User: The starting design is a nanobody against TsaE, a tRNA threonylcarbamoyladenosine biosynthesis protein from a Legionellales bacterium. How does it sit?

Target: MTNTTYYVPDSDAMEALGASLVNACQTGSKVIFLYGNLGAGKTTLVRGFLRALGFKGSVKSPTFTVVESYEVNHQLIHHFDLYRLNDPEELEQLGIRDYLDEGNICFFEWPEKTQNNLPSPHLSCYIEILKNGRNVRIVNRPLA

Nanobody: EVQLVESGGGLVQAGGSLRLSCVASGITISNRFLAWYRQPPGNERDWVATIIGSVIRYADSVKGRFTVSRDNAKNTLYLQMNSLEPEDTATYYCWDGQAAIWGQGTLVTVSS

The two are predicted to dock like this:
């Protein structure tokens, strides 16, 4: 388990931090939790990750769709926004286990909404808004 | 005490090259979150490039012309700037994202 804190002065630095997570996610299924208030930079971090894999399109939080999925270089990435989730059983109705298939990478924004119904994360990113940027604390928990 | 000291700035004609250095003390730069930024005269600070671990990213305006590298033995981050344009004129800063500190900057002036 590692725990590193970064100071991120702008969205370009947040995207660069997101890009750096690609190396941590090169094998197996990965579950990444993103904590932070509205506007903290959770989706910006996901955008950086996707752009590092070569994705060129628009990346927005899936607030209404709950999940947006991307296939880039034969890698499936699923980006969830659980902010509007009211009932943890809704994840089972969405078929969450299919999204966690081997090789898939799943980002969860607002995982605290239903953390008991989610698998344990490989990475947790805690984003705190500061006057002149953000603190991002990244906790890496390799699976046994 | 963590310090970052930039050097290598100066006056250069358009099309020229410069190599900037950022010497770190009080920390070891290997695997750190480091970046180059620049502040054009009268403008806001712009992101130029970031290196974290082995991952390097560049702003679109400098991609293909600028190269970041680090020399762990000299505890130094470099910015090689080729094909310089007048729009590259700025004070260049290095930044350590883990200590949250900036260097004092080095001025680059590109004349036509």
């Amino acid at each position: 388990m590692t725990n590193t804190t970064y100071y991120v002065p702008d969205s370009d630095a947040m995207e660069a931090l997101g890009a750096s997570l690609v190396n941590a996610c090169q094998t197996g299924s990965k579950v990444i939790f993103l904590y932070g208030n509205l506007g903290a930079g959770k989706t910006t971090l996901v955008r950086g990750f996707l752009r590092a894999l070569g994705f060129k399109g628009s990346v927005k939080s899936p607030t209404f769709t709950v999940v947006e999925s991307y296939e880039v270089n034969h890698q499936l990435i699923h980006h969830f926004d659980l902010y509007r989730l009211n009932d943890p059983e809704e994840l089972e109705q969405l078929g969450i286990r299919d999204y966690l298939d081997e090789g898939n990478i799943c980002f969860f924004e607002w995982p605290e909404k239903t953390q008991n119904n989610l698998p344990s994360p490989h990475l947790s990113c805690y984003i705190e808004i500061l006057k002149n940027g953000r603190n991002v604390r990244i906790v890496n928990r390799p699976l046994a | 005490e963590v310090q970052l000291v930039e050097s290598g700035g100066g006056l250069v004609q358009a099309g020229g090259s410069l190599r900037l250095s950022c010497v770190a003390s009080g920390i070891t730069i290997s695997n750190r979150f480091l970046a180059w930024y620049r502040q054009p005269p009268g403008n806001e600070r712009d992101w130029v490039a970031t290196i974290i671990g082995s991952v390097i990213r560049y702003a679109d305006s400098v991609k293909g012309r600028f190269t970041v590298s680090r020399d762990n033995a000299k505890n130094t981050l470099y910015l090689q700037m080729n094909s310089l344009e007048p729009e590259d004129t700025a004070t260049y800063y290095c930044w350590d994202g883990q200590a949250a500190i900036w260097g004092q900057g080095t001025l680059v002036t590109v004349s036509s």

Reply: Structures and binding changes here all come from computer prediction, not experiment. Numbering runs sequentially along each chain.

The binder's CDR3 lies along a target strand, pairing backbones at Tyr7. CDR2 covers the neighboring target helix around Ala16 and Ser20, and Phe33 in CDR1 spans both. Framework Tyr37 meets target Pro9 and Asp10, while Trp47 meets target Asp12. Each candidate edits the best binder so far, called the parent.

User: Binder Phe33 touches target Tyr6 and Ala13, and Gly97 makes the backbone bond to Tyr7. Is p.Phe33Met with p.Gly97Ser a gain, a loss or neutral?

Reply: A predicted gain, so this becomes the parent. Flexible Met33 also reaches target Leu17, Ser97 adds a side-chain hydrogen bond to Tyr7's backbone, and binder Gln98 picks up Thr4. Either edit could be responsible.

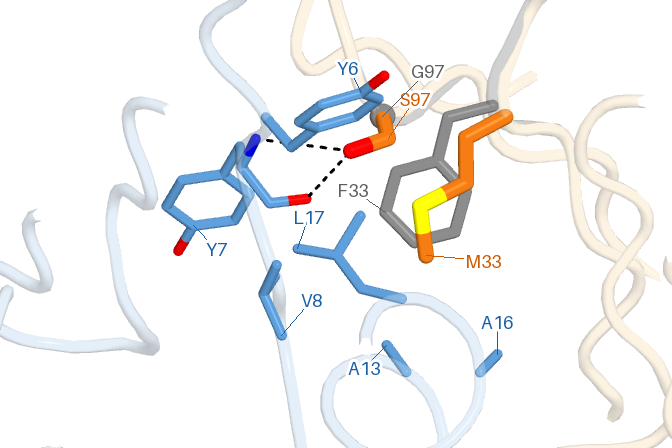
Edits p.Phe33Met and p.Gly97Ser near target Tyr6, Tyr7 and Leu17, with old side chains gray, new ones orange and target residues blue. The close-ups each come from a single predicted structure, whose polar contacts are dashed; a bond that most other predictions lack is treated as absent in the text.

User: In CDR3, Trp95 rests on target Tyr7 and Pro9, and Ala100 on Tyr7. Do p.Trp95Val and p.Ala100Tyr improve binding?

Reply: No, predicted binding is far worse. Tyr100 still meets Tyr7, but Val95 has no stable contact and Gln98 loses Thr4. Valine may be too short to reach Pro9.

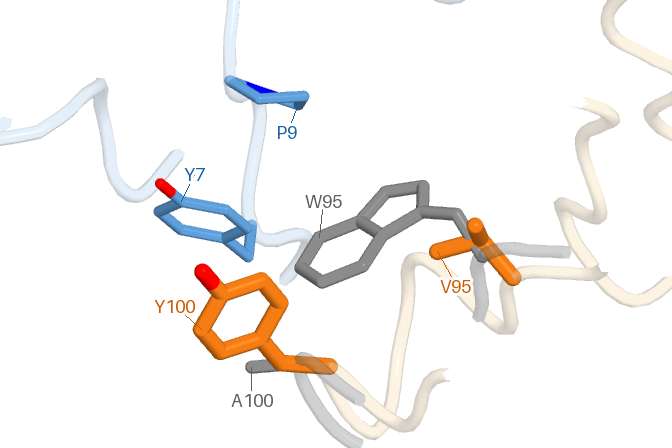
Edits p.Trp95Val and p.Ala100Tyr beside target Tyr7 and Pro9.

User: In CDR2, Thr50 and Arg57 touch target Ala16, Arg57 forms a salt bridge with Glu15, and Gly53 has no regular partner. Do p.Thr50Ser, p.Gly53Asp and p.Arg57Pro undermine the parent?

Reply: No, they are predicted to build on it, and all carry forward. Pro57 keeps Ala16, Ser50 grazes it, and Asp53 brushes Asn23. Binder Met33 trades Ala13 for Ala16, and Trp102 gains Pro9. The salt bridge seems dispensable, perhaps because smaller side chains let the binder settle differently.

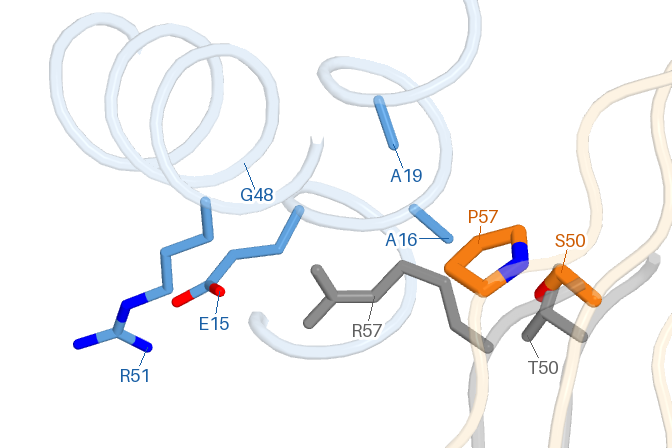
Edits p.Arg57Pro and p.Thr50Ser near target Glu15 and Ala16.

User: Pro57 sits on target Ala16, and Trp95 on Tyr7 and Pro9. Would p.Pro57Val with p.Trp95Met be a step backward?

Reply: No, a predicted step forward, giving a new parent. Val57 keeps Ala16 and Met95 keeps only Pro9, while Met33 leaves Ala16 and binder Ile52 leaves Tyr6. Fewer contacts don't explain a gain, though both new side chains plausibly suit these nonpolar spots.

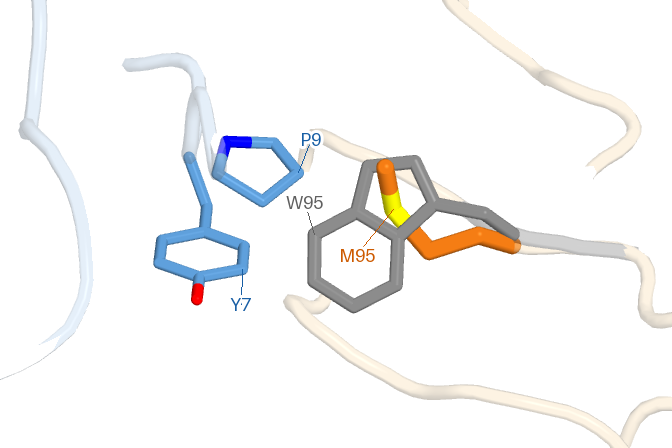
Edit p.Trp95Met beside target Tyr7 and Pro9.

User: Ser50 grazes target Ala16, and Ser97 hydrogen-bonds to Tyr7. How would you label p.Ser50Lys with p.Ser97Thr?

Reply: A large predicted loss, with no reliable placement on the target. Lysine may put a long, charged chain against a nonpolar patch, or threonine's extra methyl may crowd the strand.

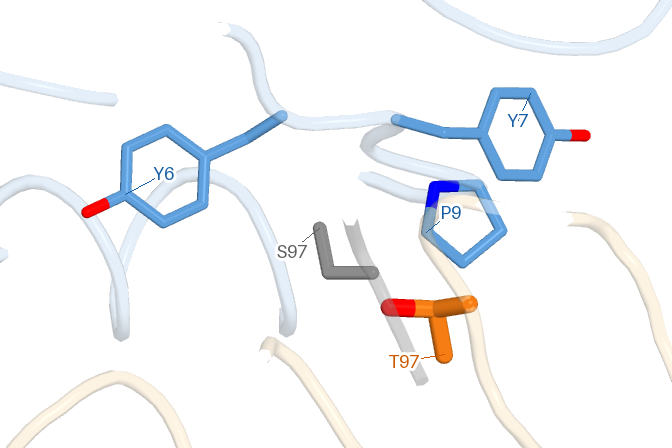
Edit p.Ser97Thr with target Tyr6, Tyr7 and Pro9.

User: Ile52 contacts target Ala16 and Ser20, and Gln98 contacts Thr4 and Tyr6. Does p.Ile52Tyr with p.Gln98Phe bind better?

Reply: No, it is expected to bind far worse. Its position is too uncertain to read contacts from, so crowding by either ring is only a guess.

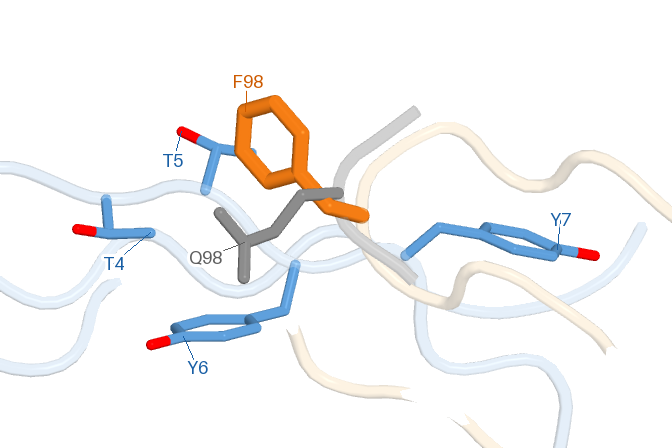
Edit p.Gln98Phe, laid onto the parent's pose, near target Thr4 and Tyr6.

User: Ile52 lies on target Ala16 and Ser20, while Ser54 skims Asn23. Do p.Ile52Pro and p.Ser54Arg undercut what the parent does well?

Reply: Yes, predicted binding drops. Both keep those contacts and Met33 regains Ala16, but binder Val55 loses Ala19 and Ser20. Proline's rigid backbone may reshape CDR2.

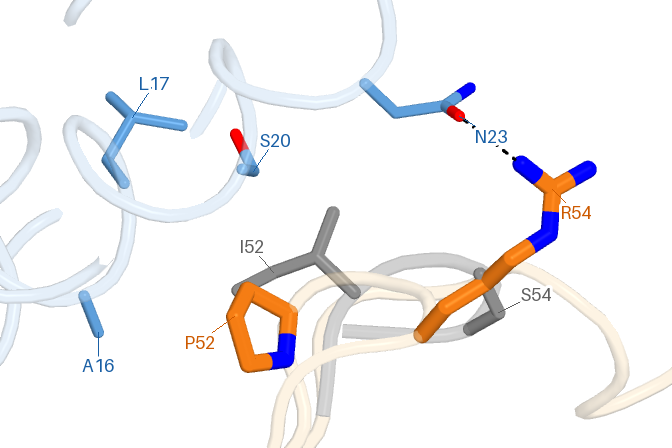
Edits p.Ile52Pro and p.Ser54Arg beside target Ala16, Ser20 and Asn23.

User: Met95 touches target Pro9, and Ala100 touches Tyr7. Would p.Met95Phe with p.Ala100Trp set the binder back?

Reply: Yes, modelled binding worsens. Phe95 keeps Pro9, and Trp100 adds Asn132 to Tyr7, but Gln98 loses Thr4. That also happens with Tyr100, suggesting that a ring here shifts CDR3.

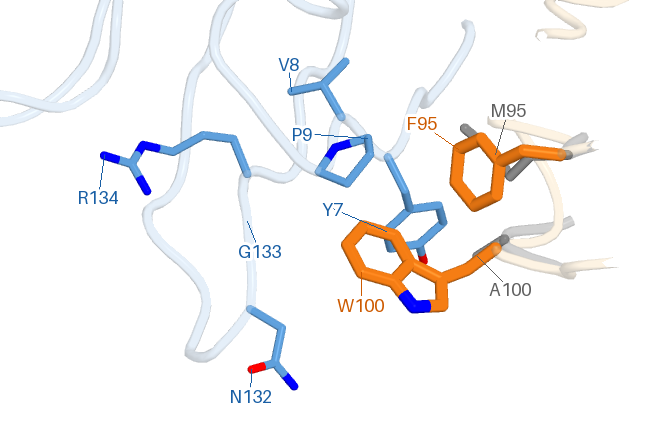
Edits p.Met95Phe and p.Ala100Trp near target Tyr7, Pro9 and Asn132.

User: Ser50 is just within reach of target Ala16, and Ile52 covers Ala16 and Ser20. Gain, loss or neutral for p.Ser50Met with p.Ile52Phe?

Reply: A predicted loss. Met50 sits against Ala16 and Phe52 trades Ala16 for Tyr6, while Val55 loses Ala19. The added bulk may nudge CDR2 off the helix.

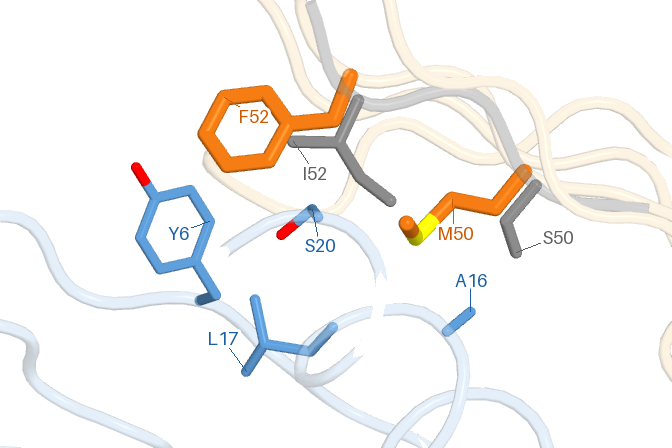
Edits p.Ser50Met and p.Ile52Phe near target Tyr6, Ala16 and Ser20.

User: With Ser50 skimming target Ala16 and Ser97 bonded to Tyr7, does p.Ser50Lys plus p.Ser97Gly help?

Reply: No, predicted binding falls sharply, and no dependable pose emerges. Glycine is compatible with docking in the starting design, so suspicion falls on Lys50, shared with the Thr97 candidate.

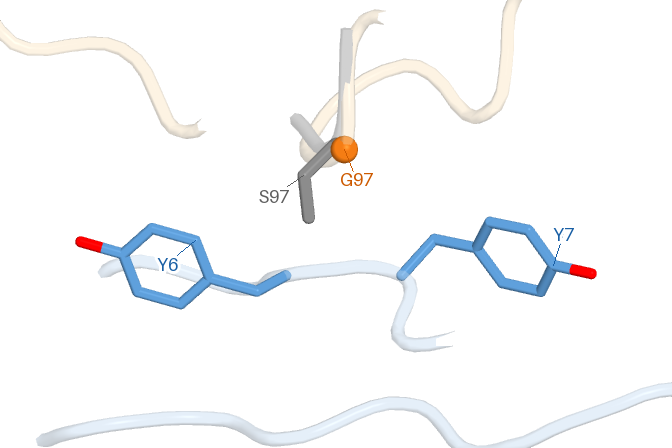
Edit p.Ser97Gly, laid onto the parent's pose, beside target Tyr6 and Tyr7.

User: Val57 meets target Ala16, and Gln98 meets Thr4 and Tyr6. Do p.Val57Trp and p.Gln98Val undermine the parent?

Reply: Yes, severely, in the prediction. Trp57 spreads over target Ala16, Ala19, Arg51 and Ala52, but Val98 keeps only Tyr6 and Trp102 loses Pro9. Extra helix contact may come at the expense of the strand side.

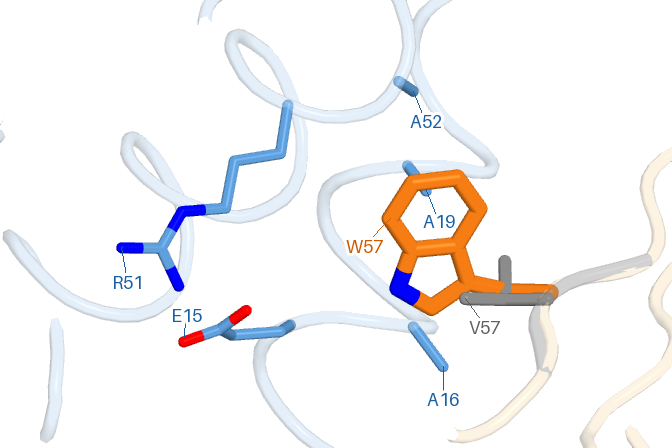
Edit p.Val57Trp against target Ala16, Ala19, Arg51 and Ala52.

User: Val57 touches target Ala16, Ser97 bonds to Tyr7, and Gln98 lies on Thr4 and Tyr6. Are p.Val57Ile, p.Ser97Asp and p.Gln98Tyr a step backward?

Reply: Yes, a large predicted one, with the docking left uncertain. Aspartate's charge may sit badly against the strand backbone, and this is another ring at 98, but neither effect is isolated.

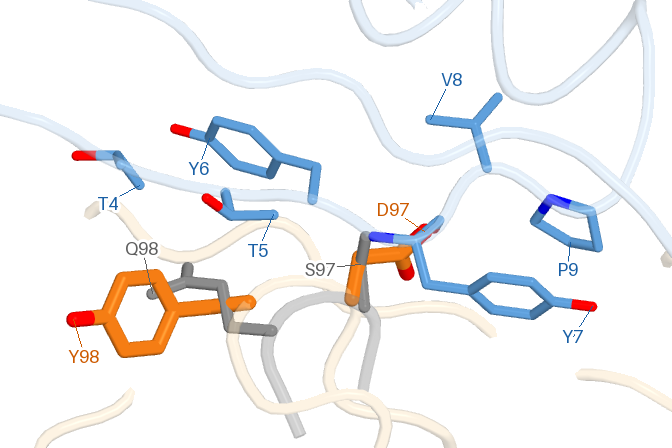
Edits p.Ser97Asp and p.Gln98Tyr along target Thr4 to Pro9.

User: Ser54 brushes target Asn23, Val55 covers Ala19 and Ser20, and Met95 meets Pro9. What label fits p.Ser54Thr, p.Val55Tyr and p.Met95Ile together?

Reply: Loss, as computed. Thr54 makes no lasting contact, Tyr55 keeps only Ala19, and Ile95 swaps Pro9 for Tyr7. As with valine, a short branched side chain at 95 seems to miss Pro9.

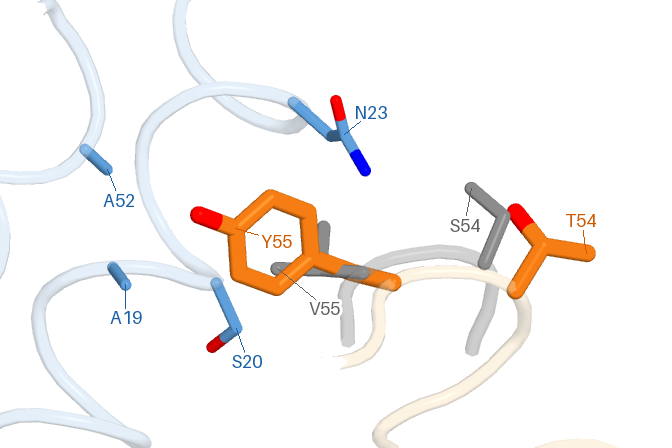
Edits p.Val55Tyr and p.Ser54Thr near target Ala19, Ser20 and Asn23.

User: Ser50 and Ile52 share target Ala16, Ile52 also meets Ser20, and Ser97 bonds to Tyr7. Do p.Ser50Gly, p.Ile52Thr and p.Ser97Gly strengthen binding?

Reply: No, it is predicted to be far weaker. Gly50 and Thr52 both leave Ala16, though Thr52 keeps Ser20, and Gly97 retains only the backbone pairing. Trimming probably sacrifices both nonpolar cover and serine's extra hydrogen bond.

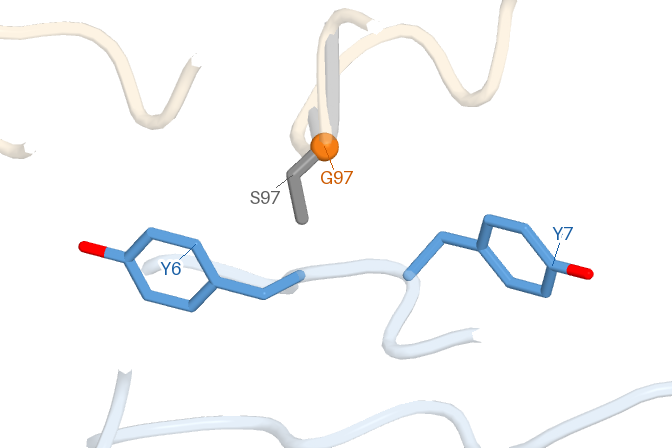
Edit p.Ser97Gly beside target Tyr6 and Tyr7.

User: Met33 touches target Tyr6, Ala13 and Leu17, and Ser50 grazes Ala16. Do p.Met33Asp and p.Ser50Glu weaken the parent's hold?

Reply: Yes, greatly, in the model, and the binder docks differently. Asp33 bonds with target Asn3 and Arg137, while Glu50 meets Met1 and forms a salt bridge with Arg141. The original nonpolar patch probably disfavors these acids.

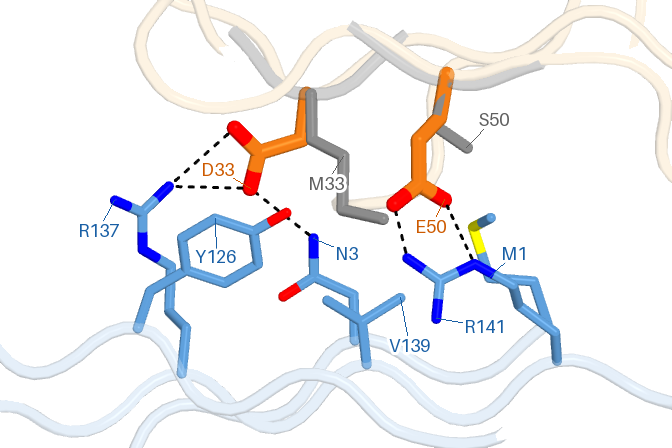
Edits p.Met33Asp and p.Ser50Glu near target Arg137 and Arg141, with the parent laid onto the new pose.

User: Ser54 skims target Asn23, Val55 touches Ala19 and Ser20, and Val57 touches Ala16. Would p.Ser54Gly, p.Val55Tyr and p.Val57Asn be a setback?

Reply: Yes, predicted binding worsens. Gly54 loses Asn23, Tyr55 trades Ser20 for target Ala52, Asn57 stays on Ala16, and Ile52 regains Tyr6. Both Tyr55 candidates lose Ser20, suggesting the ring fits the helix less well than valine.

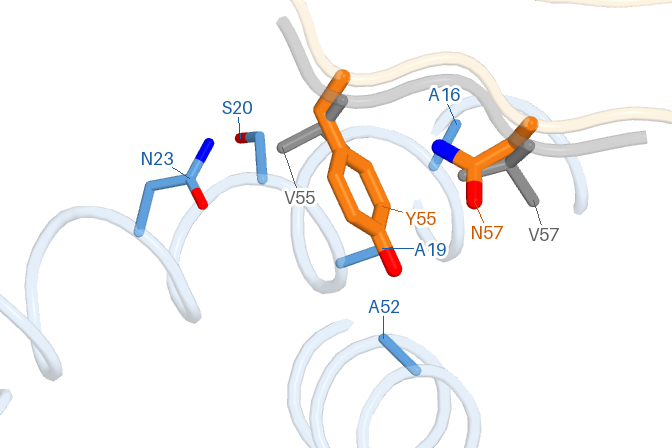
Edits p.Val55Tyr and p.Val57Asn near target Ala16, Ala19 and Ala52.

User: Which design comes out best, and what does this target want?

Reply: The best carries p.Phe33Met, p.Thr50Ser, p.Gly53Asp, p.Arg57Val, p.Trp95Met and p.Gly97Ser. It is predicted to bind far better than the start, with a confidently modelled interface.

Sequence: EVQLVESGGGLVQAGGSLRLSCVASGITISNRMLAWYRQPPGNERDWVASIIDSVIVYADSVKGRFTVSRDNAKNTLYLQMNSLEPEDTATYYCMDSQAAIWGQGTLVTVSS

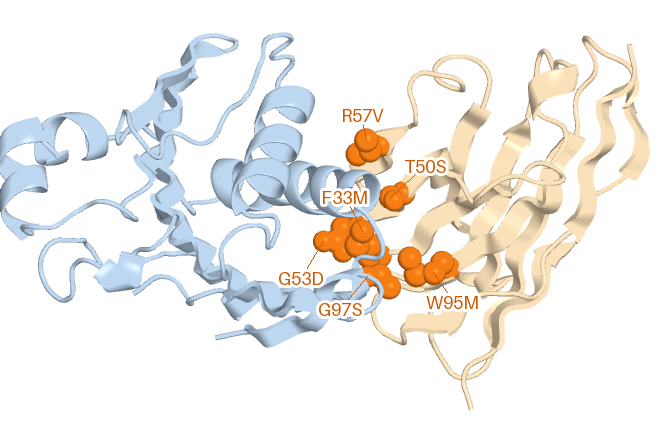
The whole final complex, with the target pale blue, the binder pale orange and side chains that differ from the start as orange spheres.

Against the target's helix, the predictions favor moderately sized nonpolar side chains: Met33 reaching Tyr6, Ala13 and Leu17, and Ile52, Val55 and Val57 covering Ala16, Ala19 and Ser20, with a small serine at 50. Along the strand, they favor Ser97 hydrogen-bonded to Tyr7, Gln98 on Thr4 and Tyr6, and a small Ala100. Binder Met95, Trp102 and Tyr37 surround target Pro9, with Tyr37 also bonding to Asp10 and Trp47 meeting Asp12.

They disfavor charge at binder positions 33, 50 and 97, short branched residues at 95, and aromatic rings at 52, 55, 57, 98 and 100, even where a ring adds contacts. Because every candidate combines edits, these preferences remain inferences.